Q: The target is bleomycin resistance protein from the Bacteroidota/Chlorobiota group: MVKAKLTGSAAILLVSDIDISAEYYRSKLGFESVRFYGDPHDFCILGRDGYYLMLTKATAEETIIPNWKLKEKTSNVYFWVDDAEKIYNEYLERGVEIDYTLYITHYNVKEFGVSDPDGYDISFGELLK

The starting antibody Fv, numbered sequentially along each chain, is: VH: QVQLVESGGGVVQPGGSLRLSCAASGFTFSESGMHWVRQVPGKGLEWVAIITKNSSVKYYADSVQGRFTISRDNSKKTLFLRMNSLRAEDTAVYYCAKFETSLQALAYWGQGTLVTVSS VL: DIQMTQSPSTLSASVGDRVTITCRASQGINILLAWYQQKPGKAPKLLIYKTSNLQSGVPSRFSGSGSGTEFTLTITSLQPEDFATYYCQQNYFGSTFGQGTKVEIK

Predicted structure:
């Protein structure tokens, strides 16, 4: 008897401009696996280290509201990483603008955050132990 | 042009409480991280607290952890510092400052408000 | 906390001198180091961000260099208006100021 397993997960973000957002994640955050769909582009799958994000284009009628505008202590995407300080320094070398600097939370996570072109918070955390 | 105006300073007894405000204008307040920095008259600068644009991260200097609370009201373009259990060593000029993410530095400062903790 | 140590604490100099102020971090801070100038009774003014970038309106006689744990601020031809106190600040892990360097007229 073979049990099915989850094999991954991906957030789907509503974005104002597929090409601008894809370039940000590719060049700034190192999501070098990029696949566009549609002509003109209206969907994109981005990959790094076996983890993925998906982008879908907002219509003129759709309003993009990042979670942090709705509720405190929220983020739109959270990546667990093996070494938060190494990723932090990688992003500094790439010229990423840091939204909040490296710190250690009271629940023992070393983390920092960046903001994407549509204002989505993207957080990177390392569980310390 | 960016303006930051602190208020709420004054004289308070040890153990007392005080709430500082910083009125901001000339920029999109809701999209900026904000800092409090203090300076004992005749002494150096001491960082006090940071709050992100979304208030998801609040970080404090060890010297004030558990006694001070940074907060913001984005609709009123106002930064706050609530100071409880005040001590003589908290006597200082308190500045609010705008963190500029593209610079990773405090590019704009208010003129400060004096807090005096004396018995 | 990352501690920031400036040297010297006080520096006496004449107009036209080249002055150098150093700032040491207790651990690596990459390039996330800023320099501020403060005159008595005034708020600090940002001079240099990310180690070596001049803030808008800052004269070119100011320069910064360094990386990791060792940083310098250099004024290549000291002017009368440069007599002030200078602070370094790290924004790599939390935020910390150096204790300051007062530049005085000789």
């Amino acid at each position: 008897m073979v049990k099915a397993k989850l094999t991954g997960s991906a957030a789907i973000l509503l974005v104002s401009d597929i090409d601008i957002s894809a370039e940000y994640y590719r060049s700034k955050l190192g999501f070098e696996s990029v696949r566009f769909y549609g002509d003109p582009h209206d969907f994109c799958i981005l990959g790094r280290d076996g983890y993925y994000l998906m982008l879908t284009k907002a219509t003129a009628e759709e309003t993009i509201i990042p979670n942090w505008k709705l509720k405190e202590k929220t983020s739109n995407v959270y990546f667990w990483v093996d070494d938060a300080e190494k990723i932090y320094n990688e992003y500094l070398e790439r010229g990423v603008e840091i939204d909040y600097t490296l710190y250690i939370t009271h629940y023992n996570v070393k983390e920092f955050g960046v903001s994407d072109p549509d204002g989505y918070d993207i957080s990177f955390g390392e569980l310390l132990k | 042009q960016v303006q930051l105006v602190e208020s709420g300073g004054g004289v308070v007894q040890p153990g007392g409480s005080l709430r500082l405000s910083c009125a901001a204008s000339g920029f999109t307040f809701s999209e900026s991280g904000m800092h409090w920095v203090r300076q004992v008259p005749g002494k150096g600068l001491e960082w006090v607290a940071i709050i992100t644009k979304n208030s998801s991260v609040k970080y404090y200097a060890d010297s004030v952890q558990g006694r001070f609370t940074i907060s913001r009201d984005n609709s009123k373009k106002t930064l706050f510092l609530r100071m409880n259990s005040l001590r003589a060593e908290d006597t200082a000029v308190y500045y609010c400052a705008k963190f500029e993410t593209s610079l990773q530095a405090l590019a704009y400062w208010g003129q400060g408000t004096l807090v005096t903790v004396s018995s | 906390d990352i501690q920031m140590t400036q040297s010297p604490s006080t520096l006496s100099a004449s107009v036209g001198d080249r002055v150098t102020i150093t700032c040491r971090a207790s651990q690596g801070i990459n390039i996330l180091l800023a320099w501020y100038q403060q005159k008595p009774g005034k708020a600090p003014k940002l001079l240099i961000y990310k180690t070596s970038n001049l803030q808008s309106g800052v004269p070119s006689r100011f320069s910064g260099s360094g990386s990791g744990t060792e940083f310098t601020l250099t004024i290549t031809s000291l002017q009368p208006e440069d007599f002030a106190t200078y602070y370094c600040q790290q924004n790599y892990f939390g935020s910390t100021f150096g204790q300051g360097t007062k530049v005085e007229i000789k």

A: The structures and outcomes that follow are computed rather than measured, and real binding may differ.

Q: Does VH S30D + VH T101A + VL Y92R make a better or a worse binder?

A: A far worse one, by prediction, with no reliable placement on the target. VH Ser30 and Thr101 only graze the target in the parent sequence, whereas VL Tyr92 lies against target Glu85, Tyr88, Asn89 and Leu92 and hydrogen-bonds to the first three. Losing that ring is the likeliest cause, though the replacements cannot be separated.

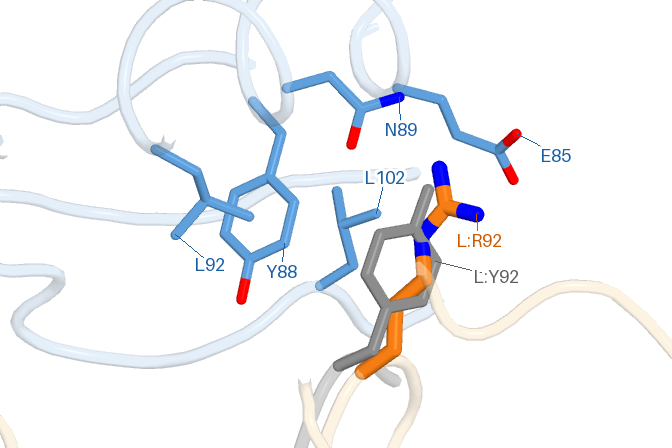
VL Y92R beside target Glu85, Tyr88, Asn89 and Leu92, with the old side chain gray, the new one orange and target residues blue. These views use one predicted model apiece and draw its polar contacts as dashes; the text counts only contacts that most of the models share.

Q: VH T101A + VL N30L + VL F93Y: keep or toss?

A: Toss; predicted binding worsens, and the pose becomes uncertain. Leucine cannot reproduce the hydrogen bond from VL Asn30 to target Asn89. Tyrosine adds a polar hydroxyl where VL Phe93 rests against target Leu102, Tyr103 and Ile104. Either could matter, as could trimming VH Thr101.

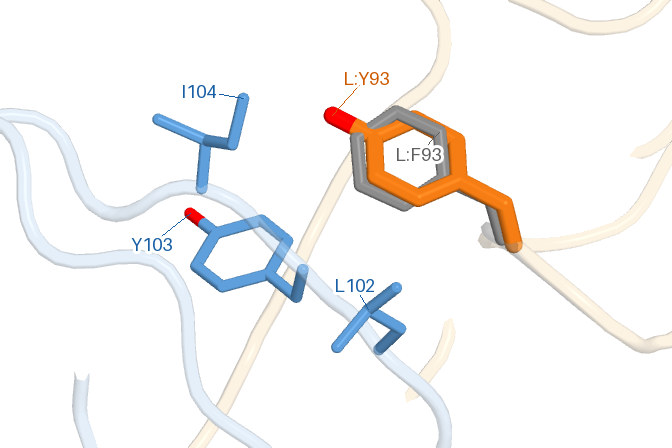
VL F93Y beside target Leu102, Tyr103 and Ile104.

Q: Is VH S102N + VL F93A + VL G94L beneficial for engaging the target?

A: No, it is predicted to be inconsequential, so the parent sequence stays. VL Ala93 gives up most of the phenylalanine's contact, but VL Leu94 reaches target Tyr103, perhaps compensating. VH position 102 loses a marginal contact, and VH Lys53 shifts a salt bridge from target Asp99 to Glu97.

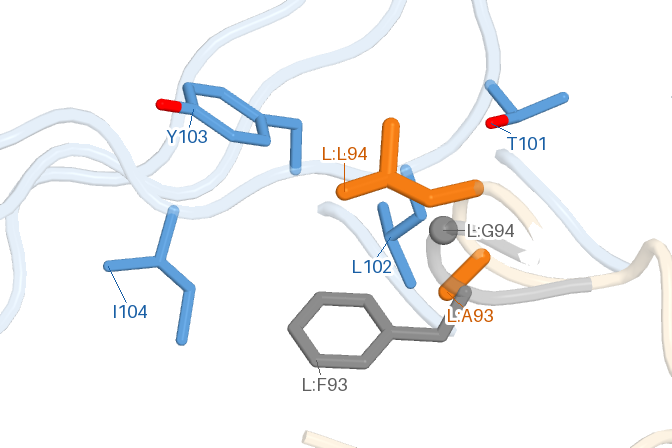
VL F93A + VL G94L beside target Thr101, Leu102, Tyr103 and Ile104.

Q: Would you expect VH K53V + VH N54Y + VL Y92H to destabilise the complex?

A: Yes, it is likely destabilised severely, and no dependable pose emerges. In the parent sequence, VH Lys53 and Asn54 both lean on target Trp68. The lysine pairs with target Asp99 and Asp121, and the asparagine hydrogen-bonds to Asp121. Valine and tyrosine may suit this acidic patch poorly, but the VL ring shrinks too, so blame is unclear.

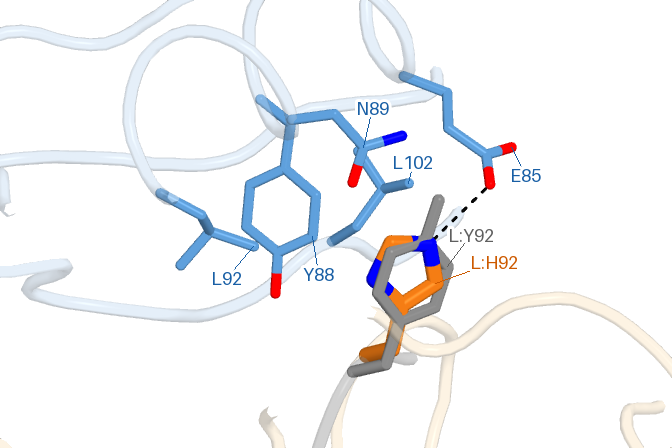
VL Y92H beside target Glu85, Tyr88, Asn89 and Leu92.

Q: Does VH Q104D + VL N30V + VL L32Y raise, lower or preserve binding?

A: It lowers predicted binding sharply, leaving the pose unresolved. Aspartate lacks the amide with which VH Gln104 hydrogen-bonds to the backbone of target Ile98. Valine cannot hydrogen-bond to target Asn89 as VL Asn30 does, and tyrosine may crowd the spot where VL Leu32 meets target Leu92. Their separate effects are unknown.

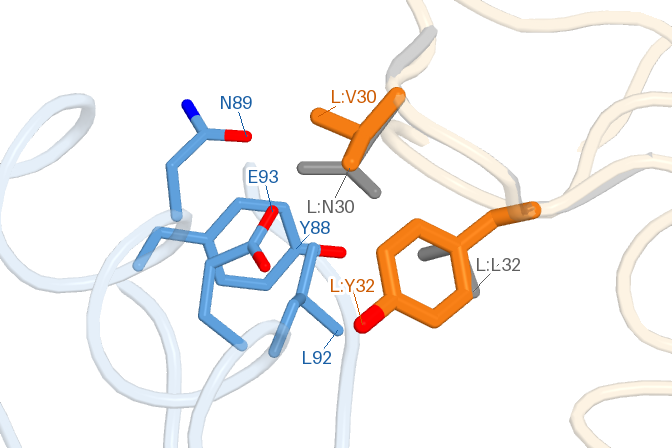
VL L32Y + VL N30V, laid onto the parent sequence's pose, beside target Tyr88, Asn89, Leu92 and Glu93.

Q: Is the binder better or worse with VH F99W + VL T51I?

A: Better, as modelled, and this mutant becomes the parent sequence. VH Phe99 has no lasting contact, while the larger tryptophan just reaches target Ile98, Asp99 and Thr101. VH Gln104 also settles against target Ile98. A better-filled gap is plausible, though VL position 51, which stays clear of the target, could help indirectly.

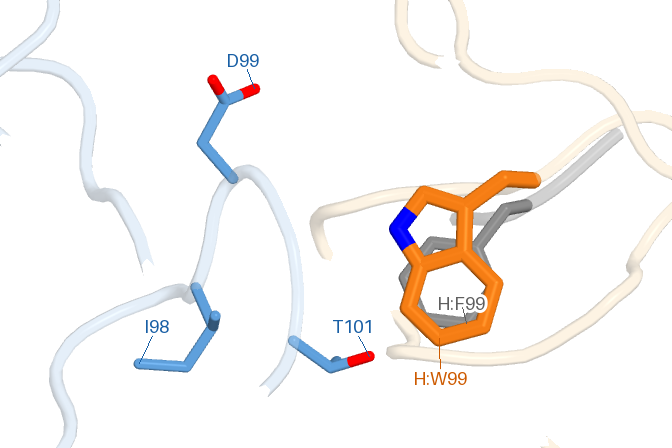
VH F99W beside target Ile98, Asp99 and Thr101.

Q: Keep or toss VH N54R?

A: Either; predicted binding is about the same, so VH Asn54 stays. Arginine retains the contacts with target Trp68 and the Thr74 backbone, turns the Asp121 hydrogen bond into a salt bridge, and adds hydrogen bonds to target Tyr100 and Ser123. The cost of ordering and desolvating a long, charged side chain may cancel those gains.

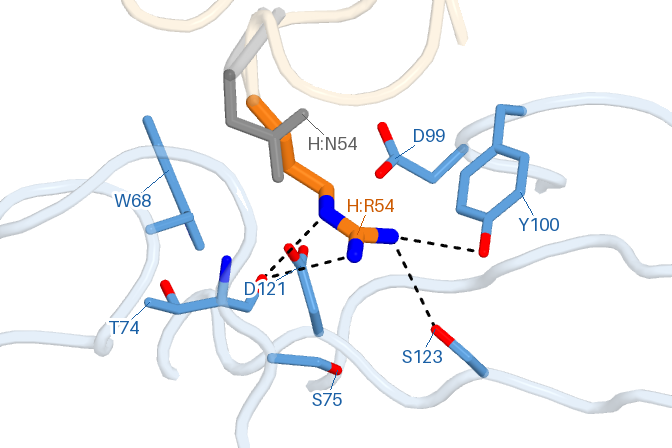
VH N54R beside target Trp68, Thr74, Tyr100, Asp121 and Ser123.

Q: Can VH T52A be regarded as beneficial?

A: Yes, it is predicted to be beneficial and is carried forward. Both side chains sit against target Tyr100. VL Asn91 gains a backbone hydrogen bond to target Thr101, while VH Lys53 loses its salt bridges to target Asp99 and Asp121. The smaller residue may let the loop seat better, but the contacts offer no clear explanation.

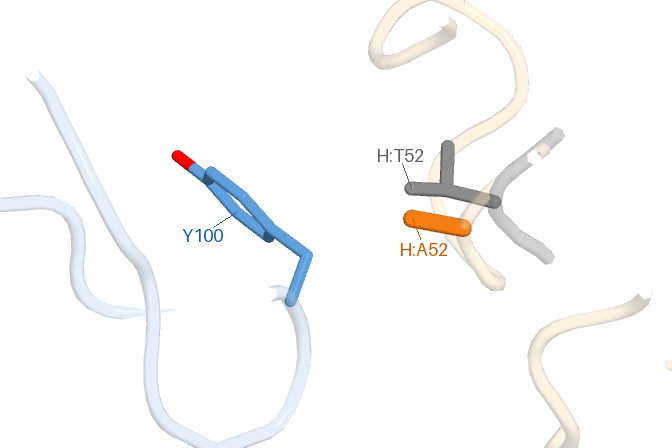
VH T52A beside target Tyr100.

Q: Is VH S30G + VH K53L + VL F93G likely to destabilise the complex?

A: Yes, the modelled complex is greatly destabilised. VH Leu53 still meets target Trp68 but lacks lysine's hydrogen bond to target Ser115. VL Gly93 largely vacates the patch on target Leu102, Tyr103 and Ile104, and several contacts with target Thr101 disappear. VH position 30 stays peripheral, so the other replacements are the likelier causes.

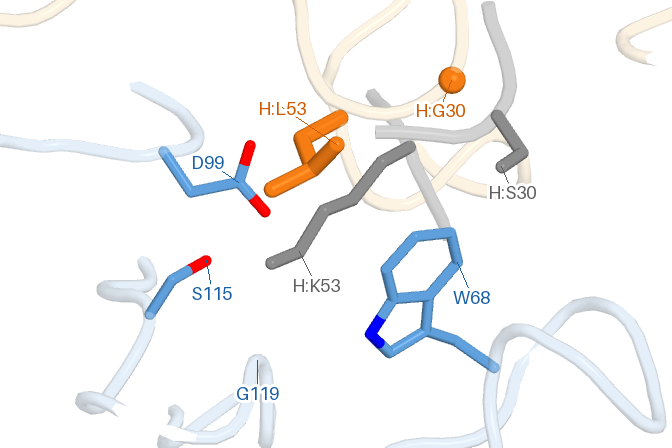
VH K53L + VH S30G beside target Trp68, Asp99, Ser115 and Gly119.

Q: Does VH S30T + VH Y59H + VL G94Q raise, lower or preserve binding?

A: It raises predicted binding, giving a new parent sequence. VL Gln94 keeps glycine's backbone pairing with target Leu102, while its side chain lies along target Tyr103 and hydrogen-bonds to the Ile104 backbone. VH His59 stays on target Tyr103 but drops the hydrogen bond to Thr101, and VH Thr30 merely skims target Trp68. Glutamine is a plausible contributor, though no mutant isolates it.

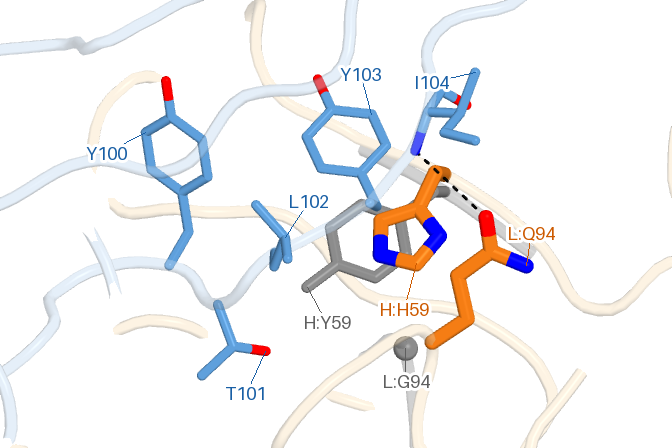
VL G94Q + VH Y59H beside target Tyr100, Thr101, Leu102, Tyr103 and Ile104.

Q: Does VH S56T + VL N30G give a better or a worse binder?

A: A worse one, the prediction says. VH Thr56 still touches target Lys73 but loses serine's hydrogen bond to its backbone. VL Gly30 forfeits asparagine's hydrogen bonds to target Asn89 and Glu93 and its contact with Leu92. Either loss could account for the decline.

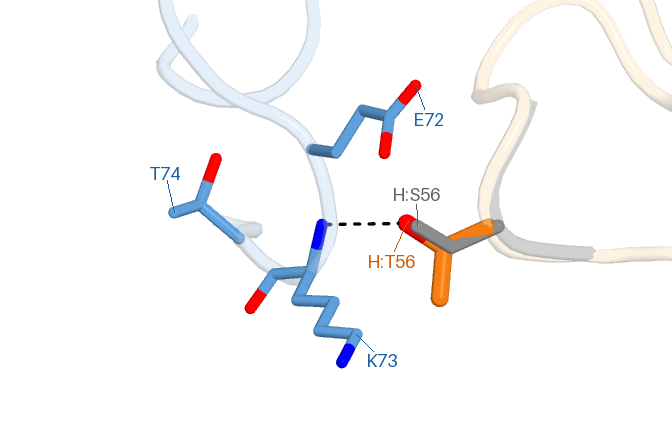
VH S56T beside target Glu72, Lys73 and Thr74.

Q: VL Y92H + VL F93D: keep or toss?

A: Toss; predicted binding worsens greatly. VL His92 retains hydrogen bonds to target Tyr88 and Asn89 but loses the one to Glu85 and no longer covers Leu92. VL Asp93 hardly reaches target Leu102 and Tyr103, a largely nonpolar surface that probably disfavors a charge. VL Gln94 also slips off target Tyr103.

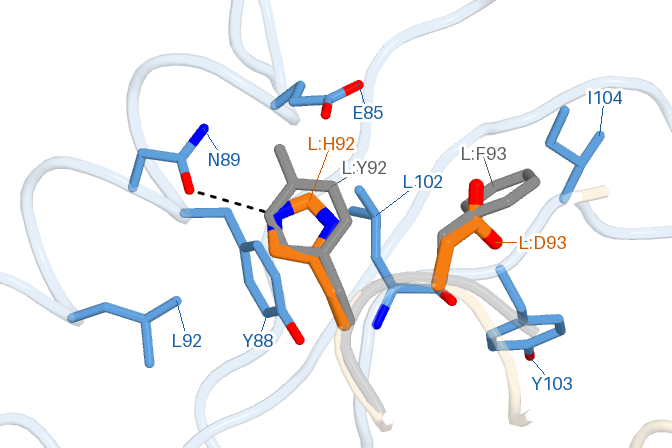
VL Y92H + VL F93D beside target Glu85, Tyr88, Asn89, Leu92, Leu102, Tyr103 and Ile104.

Q: Is VL Y92N beneficial for engaging the target?

A: No, it is predicted to be detrimental. Asparagine only brushes target Glu85, Tyr88, Asn89 and Leu92, the helix face that tyrosine covers, and the position's hydrogen bonds vanish. This lone replacement suggests that a small polar group cannot stand in for the broad ring.

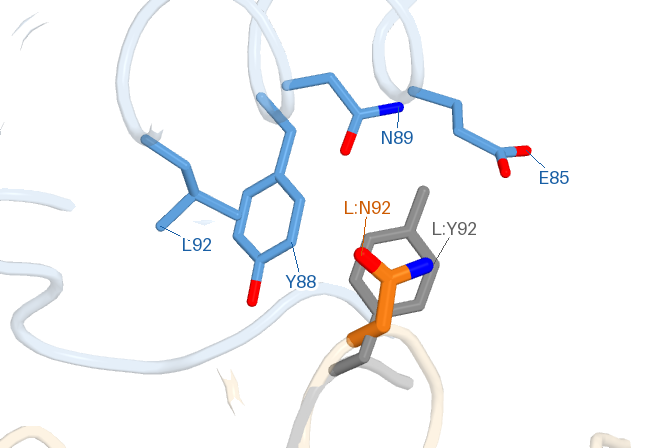
VL Y92N beside target Glu85, Tyr88, Asn89 and Leu92.

Q: Would you expect VH H59L to destabilise the complex?

A: Yes, it is likely destabilised. Leucine still touches target Tyr103, but VH Glu31 leaves target Trp68, and VH Lys53 and Asn54 lose hydrogen bonds to the backbones of target Gly119 and Thr74. A flat ring, whether histidine or tyrosine, may position this region better than a branched side chain.

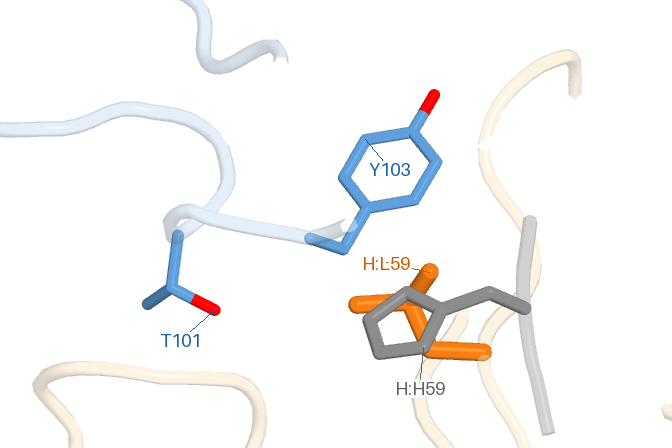
VH H59L beside target Thr101 and Tyr103.

Q: Does VH W99D + VL N91L raise, lower or preserve binding?

A: It lowers it in the model. VH Trp99 in the parent sequence hydrogen-bonds to the backbones of target Ile98 and Asp99 and rests on Thr101. Aspartate loses all of that and brings negative charge toward an acidic loop. VL Leu91 also loses the backbone hydrogen bond to target Thr101, so both replacements may contribute.

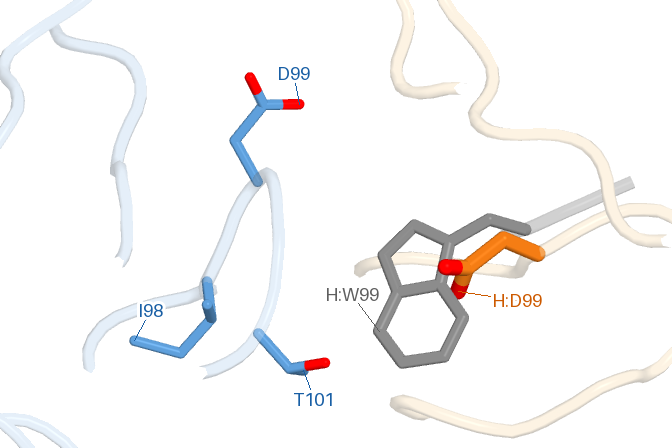
VH W99D beside target Ile98, Asp99 and Thr101.

Q: Is the binder better or worse with VL N91Q + VL Y92F?

A: Neither; predicted binding stays comparable, and the parent sequence stands. VL Gln91 keeps the backbone hydrogen bond to target Thr101. VL Phe92 covers the same helix face as tyrosine but loses the hydrogen bonds to target Glu85 and Asn89. The ring therefore seems to matter more than its hydroxyl.

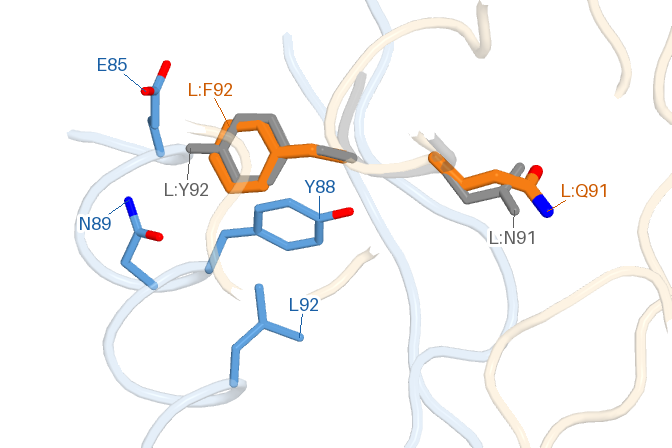
VL Y92F + VL N91Q beside target Glu85, Tyr88, Asn89 and Leu92.

Q: Keep or toss VL F93I?

A: Toss; binding is expected to worsen. Isoleucine touches target Leu102 but misses Tyr103 and Ile104, and VL Gln94 loses its hold on those same residues. Hydrophobicity alone seems insufficient. Alanine is tolerated here alongside VL Leu94, so the need for a ring may depend on its neighbour.

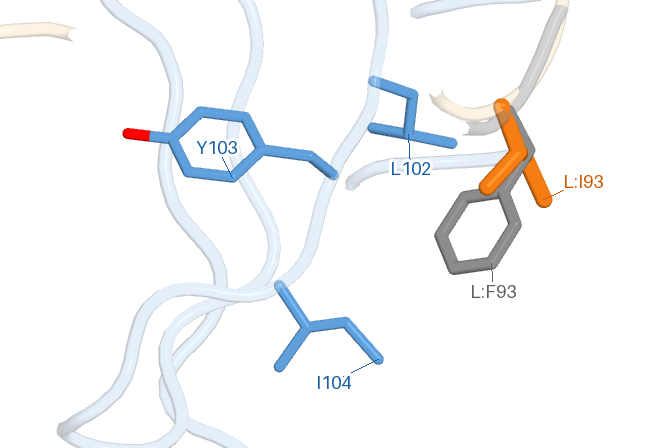
VL F93I beside target Leu102, Tyr103 and Ile104.

Q: Which design is best overall?

A: The one carrying VH S30T + VH T52A + VH Y59H + VH F99W + VL T51I + VL G94Q, which has a confidently modelled interface and is predicted to bind far better than the start: VH: QVQLVESGGGVVQPGGSLRLSCAASGFTFTESGMHWVRQVPGKGLEWVAIIAKNSSVKHYADSVQGRFTISRDNSKKTLFLRMNSLRAEDTAVYYCAKWETSLQALAYWGQGTLVTVSS VL: DIQMTQSPSTLSASVGDRVTITCRASQGINILLAWYQQKPGKAPKLLIYKISNLQSGVPSRFSGSGSGTEFTLTITSLQPEDFATYYCQQNYFQSTFGQGTKVEIK

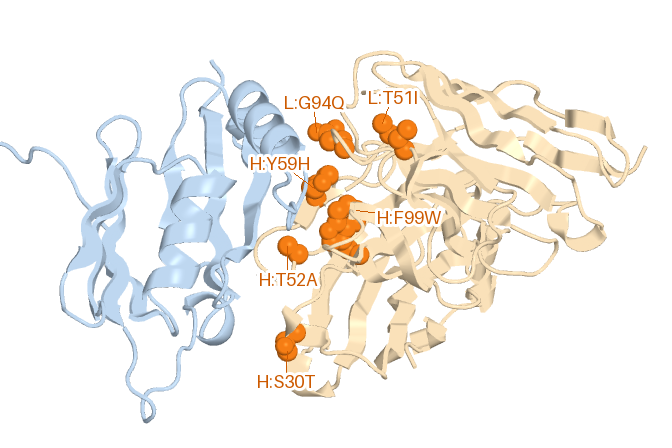
The final complex, with the target pale blue, the binder pale orange and side chains that differ from the start as orange spheres.

Q: What does this target want from a binder?

A: On the target helix from Glu85 to Glu93, the predictions favor a six-membered aromatic ring at VL position 92, supported by hydrogen-bonding VL Asn30 and nonpolar VL Leu32. Along target Leu102 to Ile104, they favor VL Phe93, a side chain such as glutamine at VL position 94, and a ring at VH position 59.

Around target Ile98 to Thr101, they favor bulky VH Trp99, the amide of VH Gln104 and a small alanine at VH position 52. Near target Trp68 and Asp121, they favor polar or basic side chains at VH positions 53 and 54, although extra salt bridges bring no assured gain.

They disfavor asparagine at VL position 92, isoleucine at VL position 93 and leucine at VH position 59. On the weaker evidence of combined replacements, they also disfavor aspartate at VH position 99 or VL position 93, and removing the polar groups of VH Lys53 or VL Asn30.